# A nanobody against the glutaredoxin-like protein NrdH

The target, bacterial NrdH: MTAINIKSARVVIYTTLRCPHCQHLKRWLKRNKVPFLDFNVGKPGKMQKQFFEIGGQTVPLIVIGSNKFVGFNPNQLKKVLQREGLL

The starting nanobody, numbered sequentially along its chain: QVKLQQSGGGLVQPGGSLRLSCAASESLSKALTVGWYRQAPGNQRELVATITRGGIIDYADSVKGRFTISRDNAKNTVYLQMNNLEPGDTAVYYCNLRRQLRSGQVRFYWGQGTQVTVSS

Structure prediction before any mutation:
């Protein structure tokens, strides 16, 4: 059993409001019972700064370990999560 | 890709005015949000003003009543009129545009930055 958010730091997503692909990603992760930390980068602040410092330009951005994935591709995401033991 | 070209900065005395311009290479009507941010040395980039596709305008408290954001869709240009400038307004100003891509992703585009200096 996974404790919430701090233990789910293995999957971090960067999102904004009014982002359909971000909404699809979050719904998919929830449906598949994958814990994640959602950093809203819609307004200036620590999370937006961090997003740009790691090279972010487009949301959603998914970070799993040292790997970054732009956008939501369910097939790719499933394979990565299975490899990491998170599915 | 949307390119943003800024102009209009410079050096001004306290109490003065400047108008910043940001010309987009594509129609502003496709943007979810356009706006202006600023960054003083050693500080985080902060929101100054935004205008949504639906016309909702938001200002940072520190600039309300002094700054006005507007856009001209025919010229694909967003403006920031800055009146009654103070030394605390000294910063590099960046225009920003958010656009929904066909995939449903949202991409941020930034102008090159324009220095505004208000010397006391």
């Amino acid at each position: 059993m996974t404790a919430i958010n701090i233990k789910s730091a293995r999957v971090v997503i960067y999102t904004t409001l009014r982002c359909p692909h971000c909404q699809h990603l979050k719904r998919w992760l929830k449906r598949n019972k994958v814990p994640f930390l959602d950093f809203n980068v819609g307004k200036p602040g620590k999370m937006q700064k961090q997003f740009f410092e790691i090279g972010g330009q487009t949301v959603p951005l998914i970070v799993i370990g040292s790997n970054k994935f732009v956008g939501f591709n369910p097939n790719q995401l499933k394979k990565v999560l299975q490899r990491e033991g998170l599915l | 890709q949307v390119k943003l070209q800024q102009s209009g900065g410079g050096l001004v005395q306290p109490g003065g005015s400047l108008r910043l311009s940001c010309a987009a290479s594509e129609s502003l009507s496709k943007a979810l949000t356009v706006g202006w941010y600023r960054q003083a040395p050693g500080n985080q980039r902060e929101l100054v003003a935004t205008i949504t596709r639906g016309g909702i305008i938001d200002y940072a408290d520190s600039v309300k009543g002094r700054f006005t954001i507007s856009r001209d869709n025919a010229k694909n240009t967003v403006y920031l009129q800055m009146n009654n400038l103070e030394p605390g307004d000294t910063a590099v100003y960046y225009c920003n545009l958010r656009r929904q891509l066909r995939s449903g992703q949202v991409r941020f585009y930034w102008g090159q930055g324009t220095q505004v200096t208000v010397s006391s």

All structures and binding effects here were computed rather than measured.

## The far end of CDR3

In our computational screen, F108E in the binder's CDR3 was predicted to weaken binding. F108 had rested against target T16, F51, F52 and V59, with a backbone hydrogen bond to target Q57. The glutamate design could not be placed reliably, plausibly because a charge is costly to bury in such a nonpolar patch.

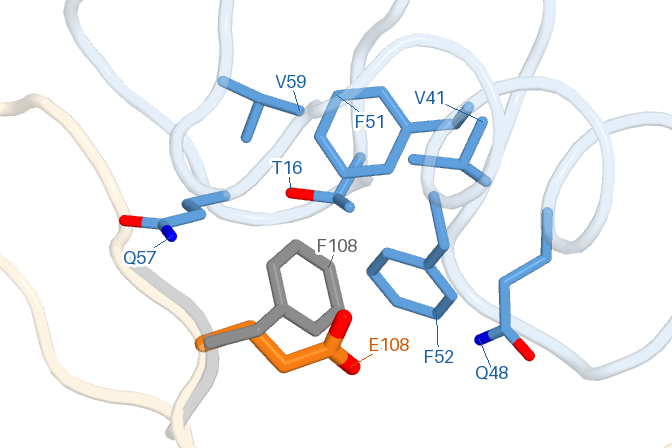
F108E overlaid on the earlier pose near target F51, F52 and Q57, with the old side chain gray, the new one orange and target residues blue. In every panel, a dashed line is a polar contact in that particular model; the text follows the consensus of the predictions, so the two can differ.

Introduced together, Q100M and F108M compromised the predicted affinity. Binder Q100 had leaned on target P20, and no dependable pose emerged for the new design. Methionine is nonpolar but lacks the flat ring of F108, which may have mattered, although Q100M could share the blame.

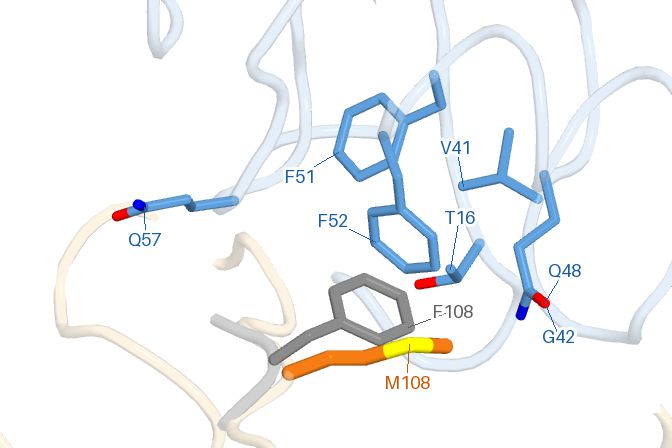
F108M overlaid on the earlier pose near target V41, F51 and F52.

In this model, Q105I with F108V appeared to leave the binder worse at binding. Binder Q105 had lain against target H21, T58 and G71; the new pose was uncertain. Valine may be too short to replace the ring, but the mutations could not be separated. The starting nanobody remained the running best.

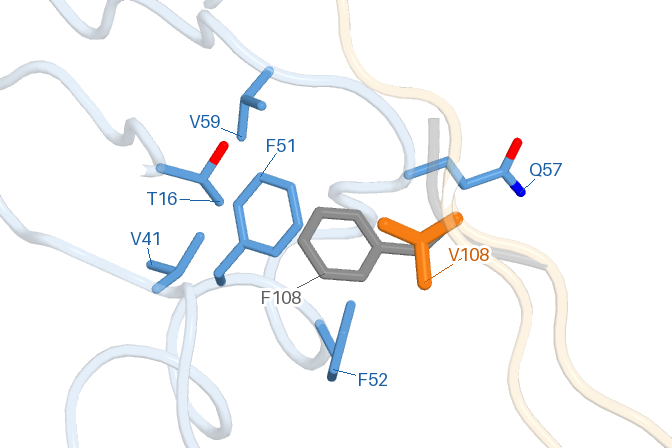
F108V overlaid on the earlier pose near target F51, F52 and V59.

## The loops facing target R18, P44 and V59

With L32E and V106A on the binder, predicted binding was sharply up. In CDR1, L32 had only grazed target R18, whereas glutamate packed against it and formed a salt bridge. In CDR3, alanine gave up the valine's packing on target C19 and V59 but kept the backbone hydrogen bond to V59. Binder R98 gained target T16, while binder F108 lost V59. Charge pairing and relief of crowding were both plausible contributors, and this design became the running best.

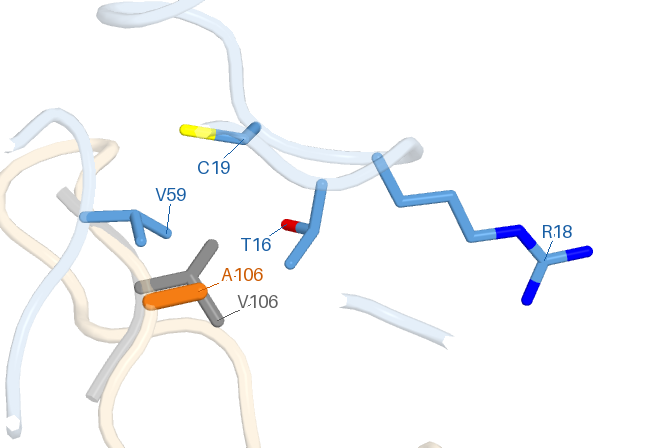
V106A beside target T16, C19 and V59.

T50W with F108H was predicted to weaken binding greatly. Binder T50, in CDR2, had just brushed target P44, while F108 now sat against target V41, F51 and F52. With no trustworthy pose, we could only suspect that tryptophan was too bulky, histidine too polar, or both.

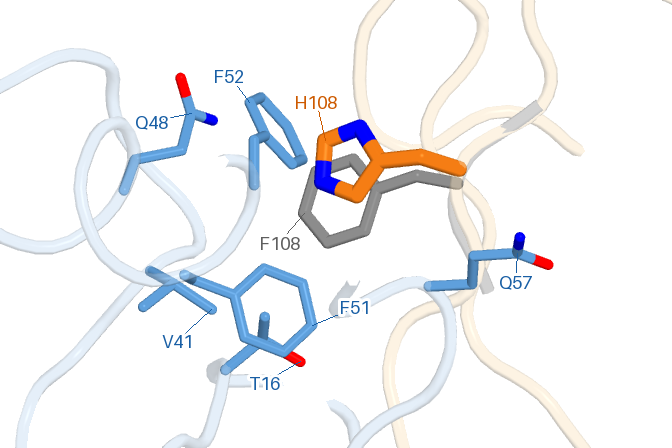
F108H overlaid on the earlier pose near target V41, F51 and F52.

Introducing R102P and A106V lowered the predicted affinity. Binder position 102 had no lasting target contact either way. Valine recovered its packing on target C19 and V59, but binder R98 lost target T16. That trade may have been unfavorable, or proline may have constrained the loop.

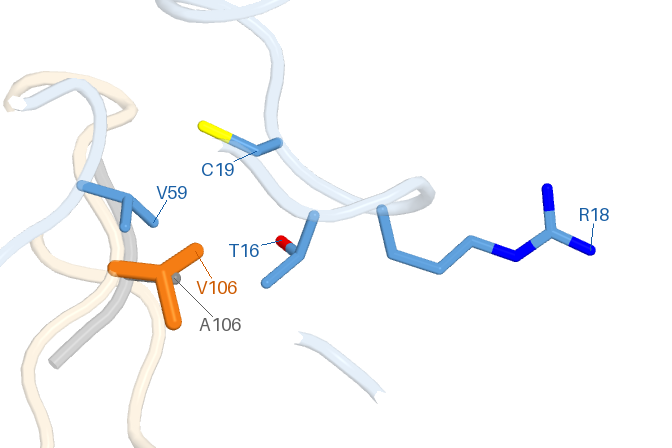
A106V beside target T16, C19 and V59.

In the model, T50S with S103Y left the binder worse at binding. Binder position 50 still only skimmed target P44, and position 103 kept its backbone hydrogen bond to target H21, so the tyrosine ring added no contact. Framework Q44 of the binder lost target K49, but the local contacts did not explain the decline.

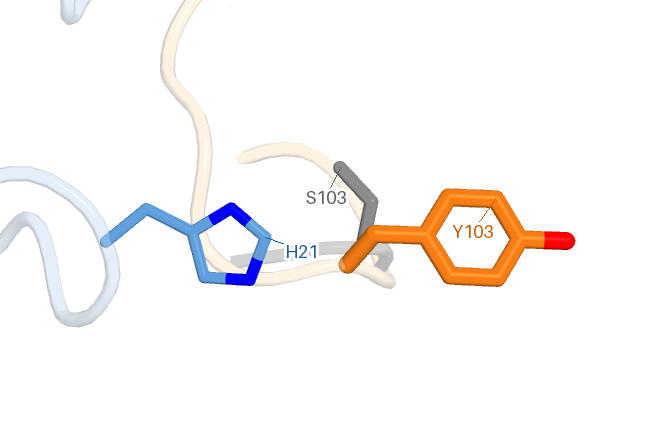
S103Y beside target H21.

Q100R and A106V on the binder sent predicted binding far below the running best. Binder Q100 had touched target P20 and A106 had hydrogen-bonded to target V59, but this design found no convincing pose. Arginine may have been repelled by nearby target R18, although the valine clouded that reading.

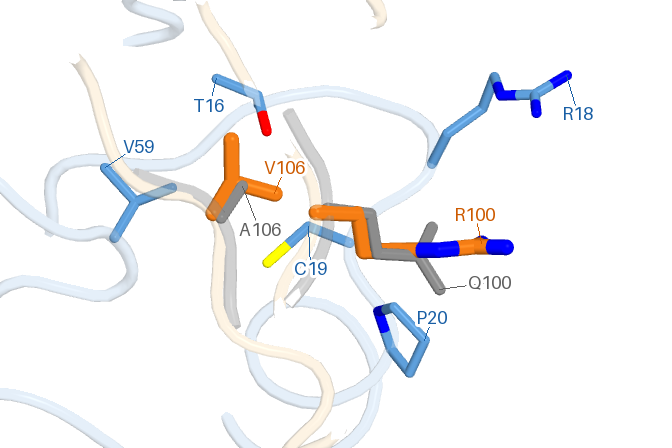
A106V and Q100R overlaid on the earlier pose near target R18, P20 and V59.

Our screen predicted that R98K with L101F would weaken binding severely. Binder R98 had packed on target T16 and hydrogen-bonded to the backbone of target G42, while L101 made only glancing contact with target T58. The new pose was unresolved. Lysine keeps the charge but loses arginine's broad hydrogen-bonding group; the added phenylalanine could also have been responsible.

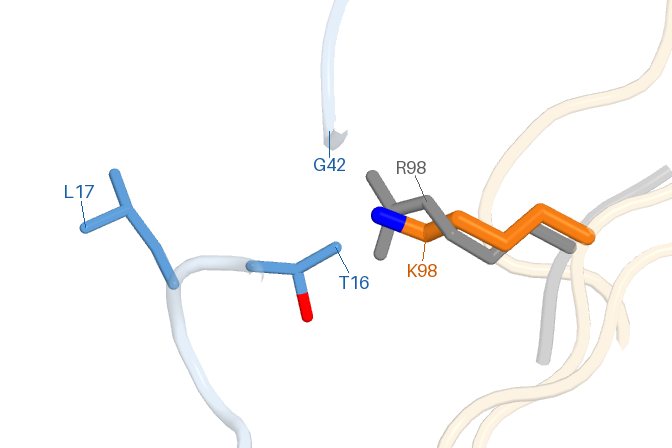
R98K overlaid on the earlier pose near target T16 and G42.

## Around target P20, H21 and G42

Introduced alone, Q100L improved the predicted affinity. Leucine packed on target P20, as glutamine had, and binder Q44 lost target K49. The gain probably came from the kind of contact, since a nonpolar side chain suits a proline ring better than an amide does. L100 was carried forward.

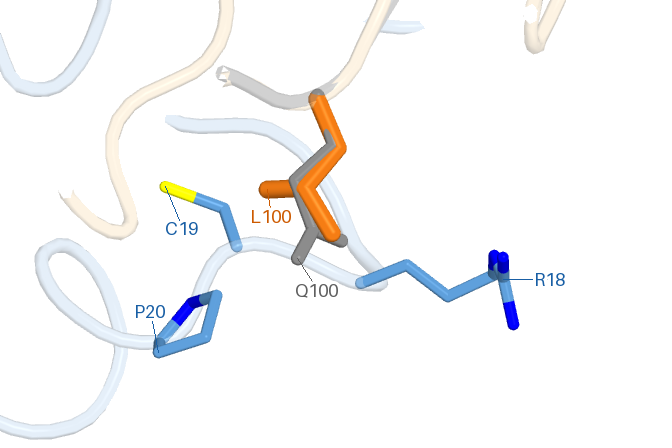
Q100L beside target R18, C19 and P20.

In this model, T33S with D58T appeared to make the binder better at binding. Binder position 33 lost its faint contact with target G42, and binder position 58, in CDR2, stayed clear of the target. Elsewhere, binder R53 gained packing on target R18, and binder R98 on G42. Any benefit was probably indirect, perhaps through extra room for R98. Both mutations joined the running best.

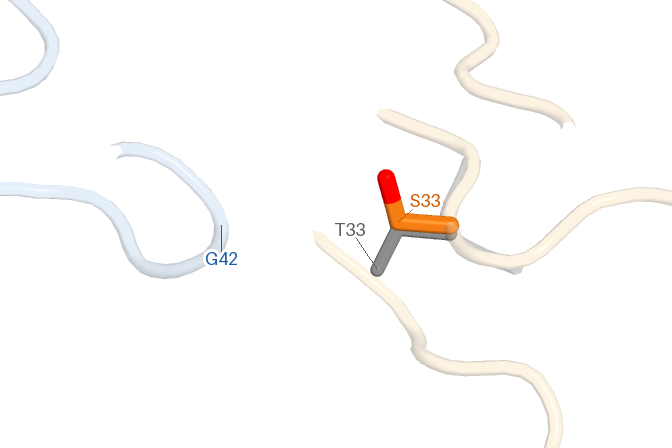
T33S near target G42.

With Q105L and A106V on the binder, predicted binding was about flat. Leucine touched target H21 and T58, as glutamine had. Valine again added packing on target C19 and V59, while binder R98 again lost target T16. The mutations might have been neutral or might have offset each other, and neither was kept.

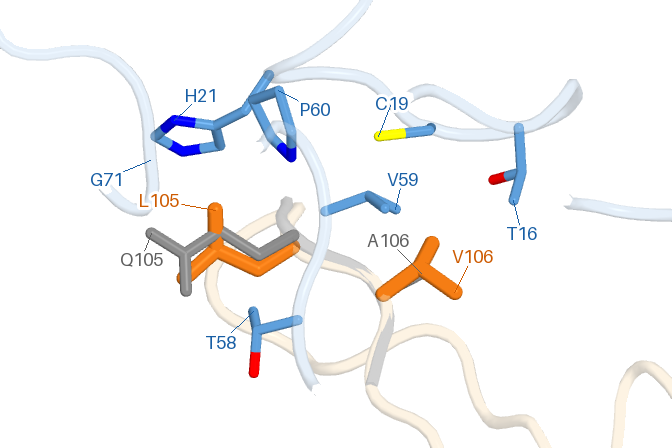
Q105L and A106V beside target C19, H21, T58 and V59.

G104S was predicted to weaken binding greatly. Serine kept the glycine's backbone hydrogen bond to target H21 and added packing on target P20 and H21. Binder E32 gained packing on target R18, but binder R107 lost a hydrogen bond to target T58. Glycine tolerates backbone angles and tight spaces that other residues do not, so the added contacts may have reflected crowding or strain.

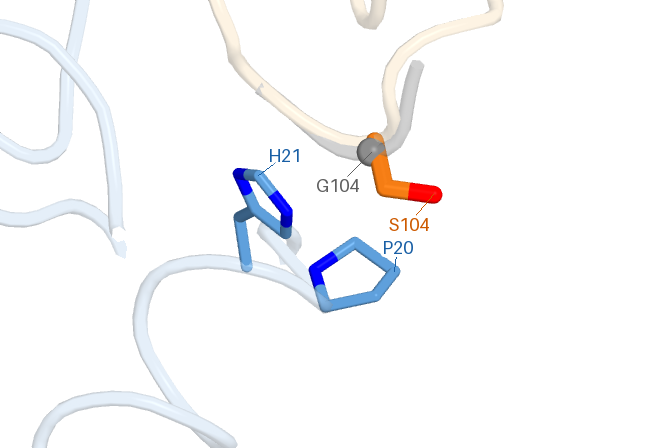
G104S beside target P20 and H21.

## The CDR3 tip and its neighbors

Introducing T52D and Q105M improved the predicted affinity. Binder position 52, in CDR2, made no persistent target contact before or after. Methionine kept the glutamine's contacts with target H21 and T58 and also reached target V59 and G71. Its flexible, nonpolar chain offered the more visible explanation, although the aspartate might have helped indirectly. This design became the running best.

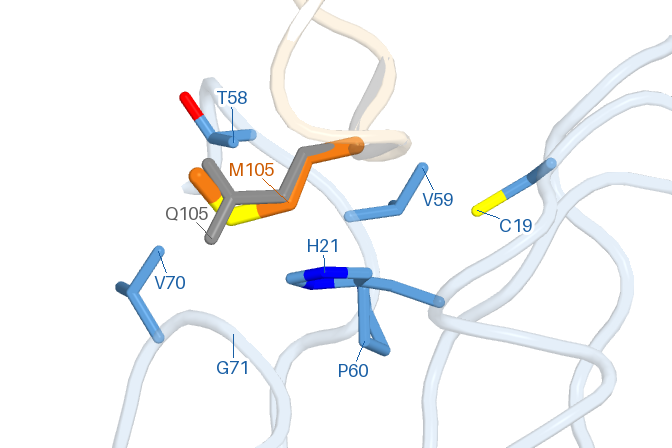
Q105M among target H21, T58, V59 and G71.

In the model, D52N with A106R left the binder far worse at binding. Binder D52 had stood away from the target, while A106 had hydrogen-bonded to the backbone of target V59. The pose became unreliable. A long, charged arginine probably fitted poorly in alanine's place, but its effect was not isolated.

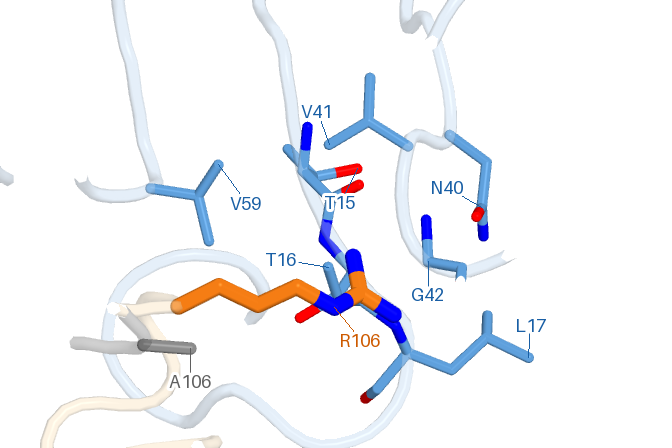
A106R overlaid on the earlier pose near target T16, V41 and V59.

L100Y on the binder took predicted binding steeply down. Tyrosine packed on target R18 and C19 and hydrogen-bonded to the R18 backbone, but gave up leucine's contact with target P20. Binder R53 also lost R18. The larger ring apparently could not take leucine's place, and a new hydrogen bond did not compensate.

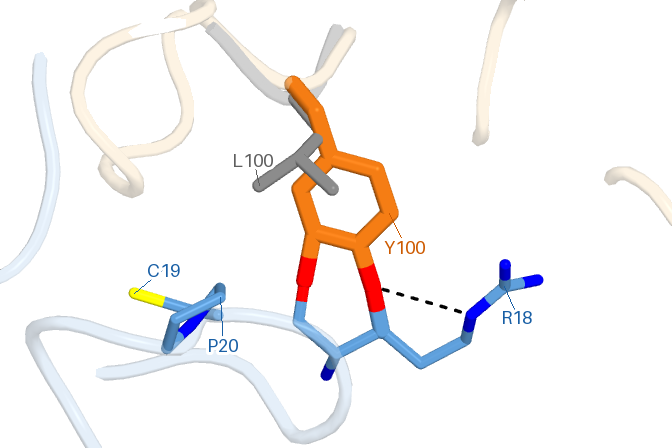
L100Y beside target R18, C19 and P20.

In our screen, G104F with A106V was predicted to weaken binding drastically. Both kept their backbone hydrogen bonds, with phenylalanine adding packing on target P20 and H21, and valine on target C19 and V59. However, binder L100 lost target P20, binder R98 lost target T16, and binder Q44 lost target E53. Together with G104S, this suggested little tolerance for a side chain at 104, though valine may have contributed.

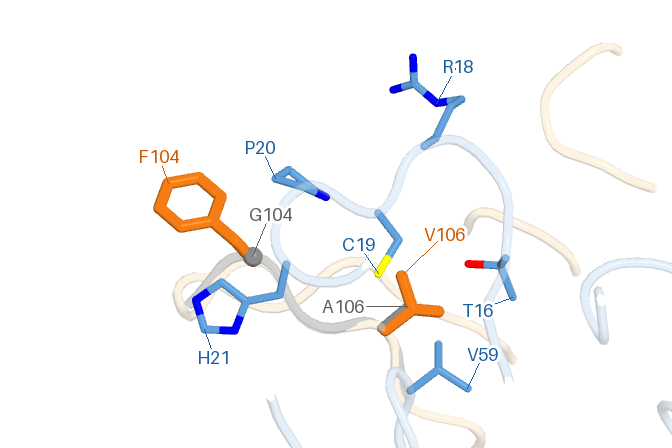
A106V and G104F beside target C19, P20, H21 and V59.

## What the target asks of a binder

The best design overall carried L32E, T33S, T52D, D58T, Q100L, Q105M and V106A. It had a confidently modelled interface and was predicted to bind far better than the start.

Its sequence: QVKLQQSGGGLVQPGGSLRLSCAASESLSKAESVGWYRQAPGNQRELVATIDRGGIITYADSVKGRFTISRDNAKNTVYLQMNNLEPGDTAVYYCNLRRLLRSGMARFYWGQGTQVTVSS

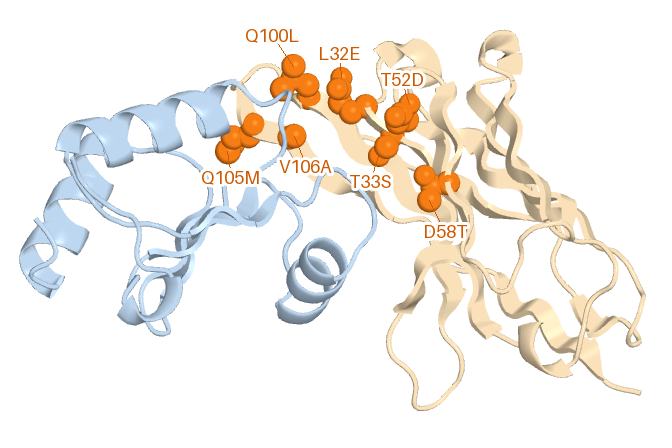
The final complex, with the target pale blue, the binder pale orange and side chains that differ from the start as orange spheres.

The predictions favored a CDR3 that paired its backbone with the target, through binder G104, A106 and F108 to target H21, V59 and Q57. They favored phenylalanine at binder 108 against target V41, F51 and F52, and leucine at binder 100 against target P20. Glycine was preferred at 104.

Less directly, because these were tested in pairs, they favored flexible, nonpolar methionine at binder 105, small alanine at 106, glutamate at 32 opposite target R18, and arginine at 98 reaching target T16 and G42. Binder framework residues completed the interface, with Y37 and W110 on target F52, L47 on target P44, and Q44 on target K49 and E53.

The predictions argued against charge at binder 108, a side chain at 104, tyrosine at 100 and, more tentatively, arginine at 100 or 106. Extra contacts alone were a poor guide, since several designs that gained them lost others nearby and were predicted to bind worse.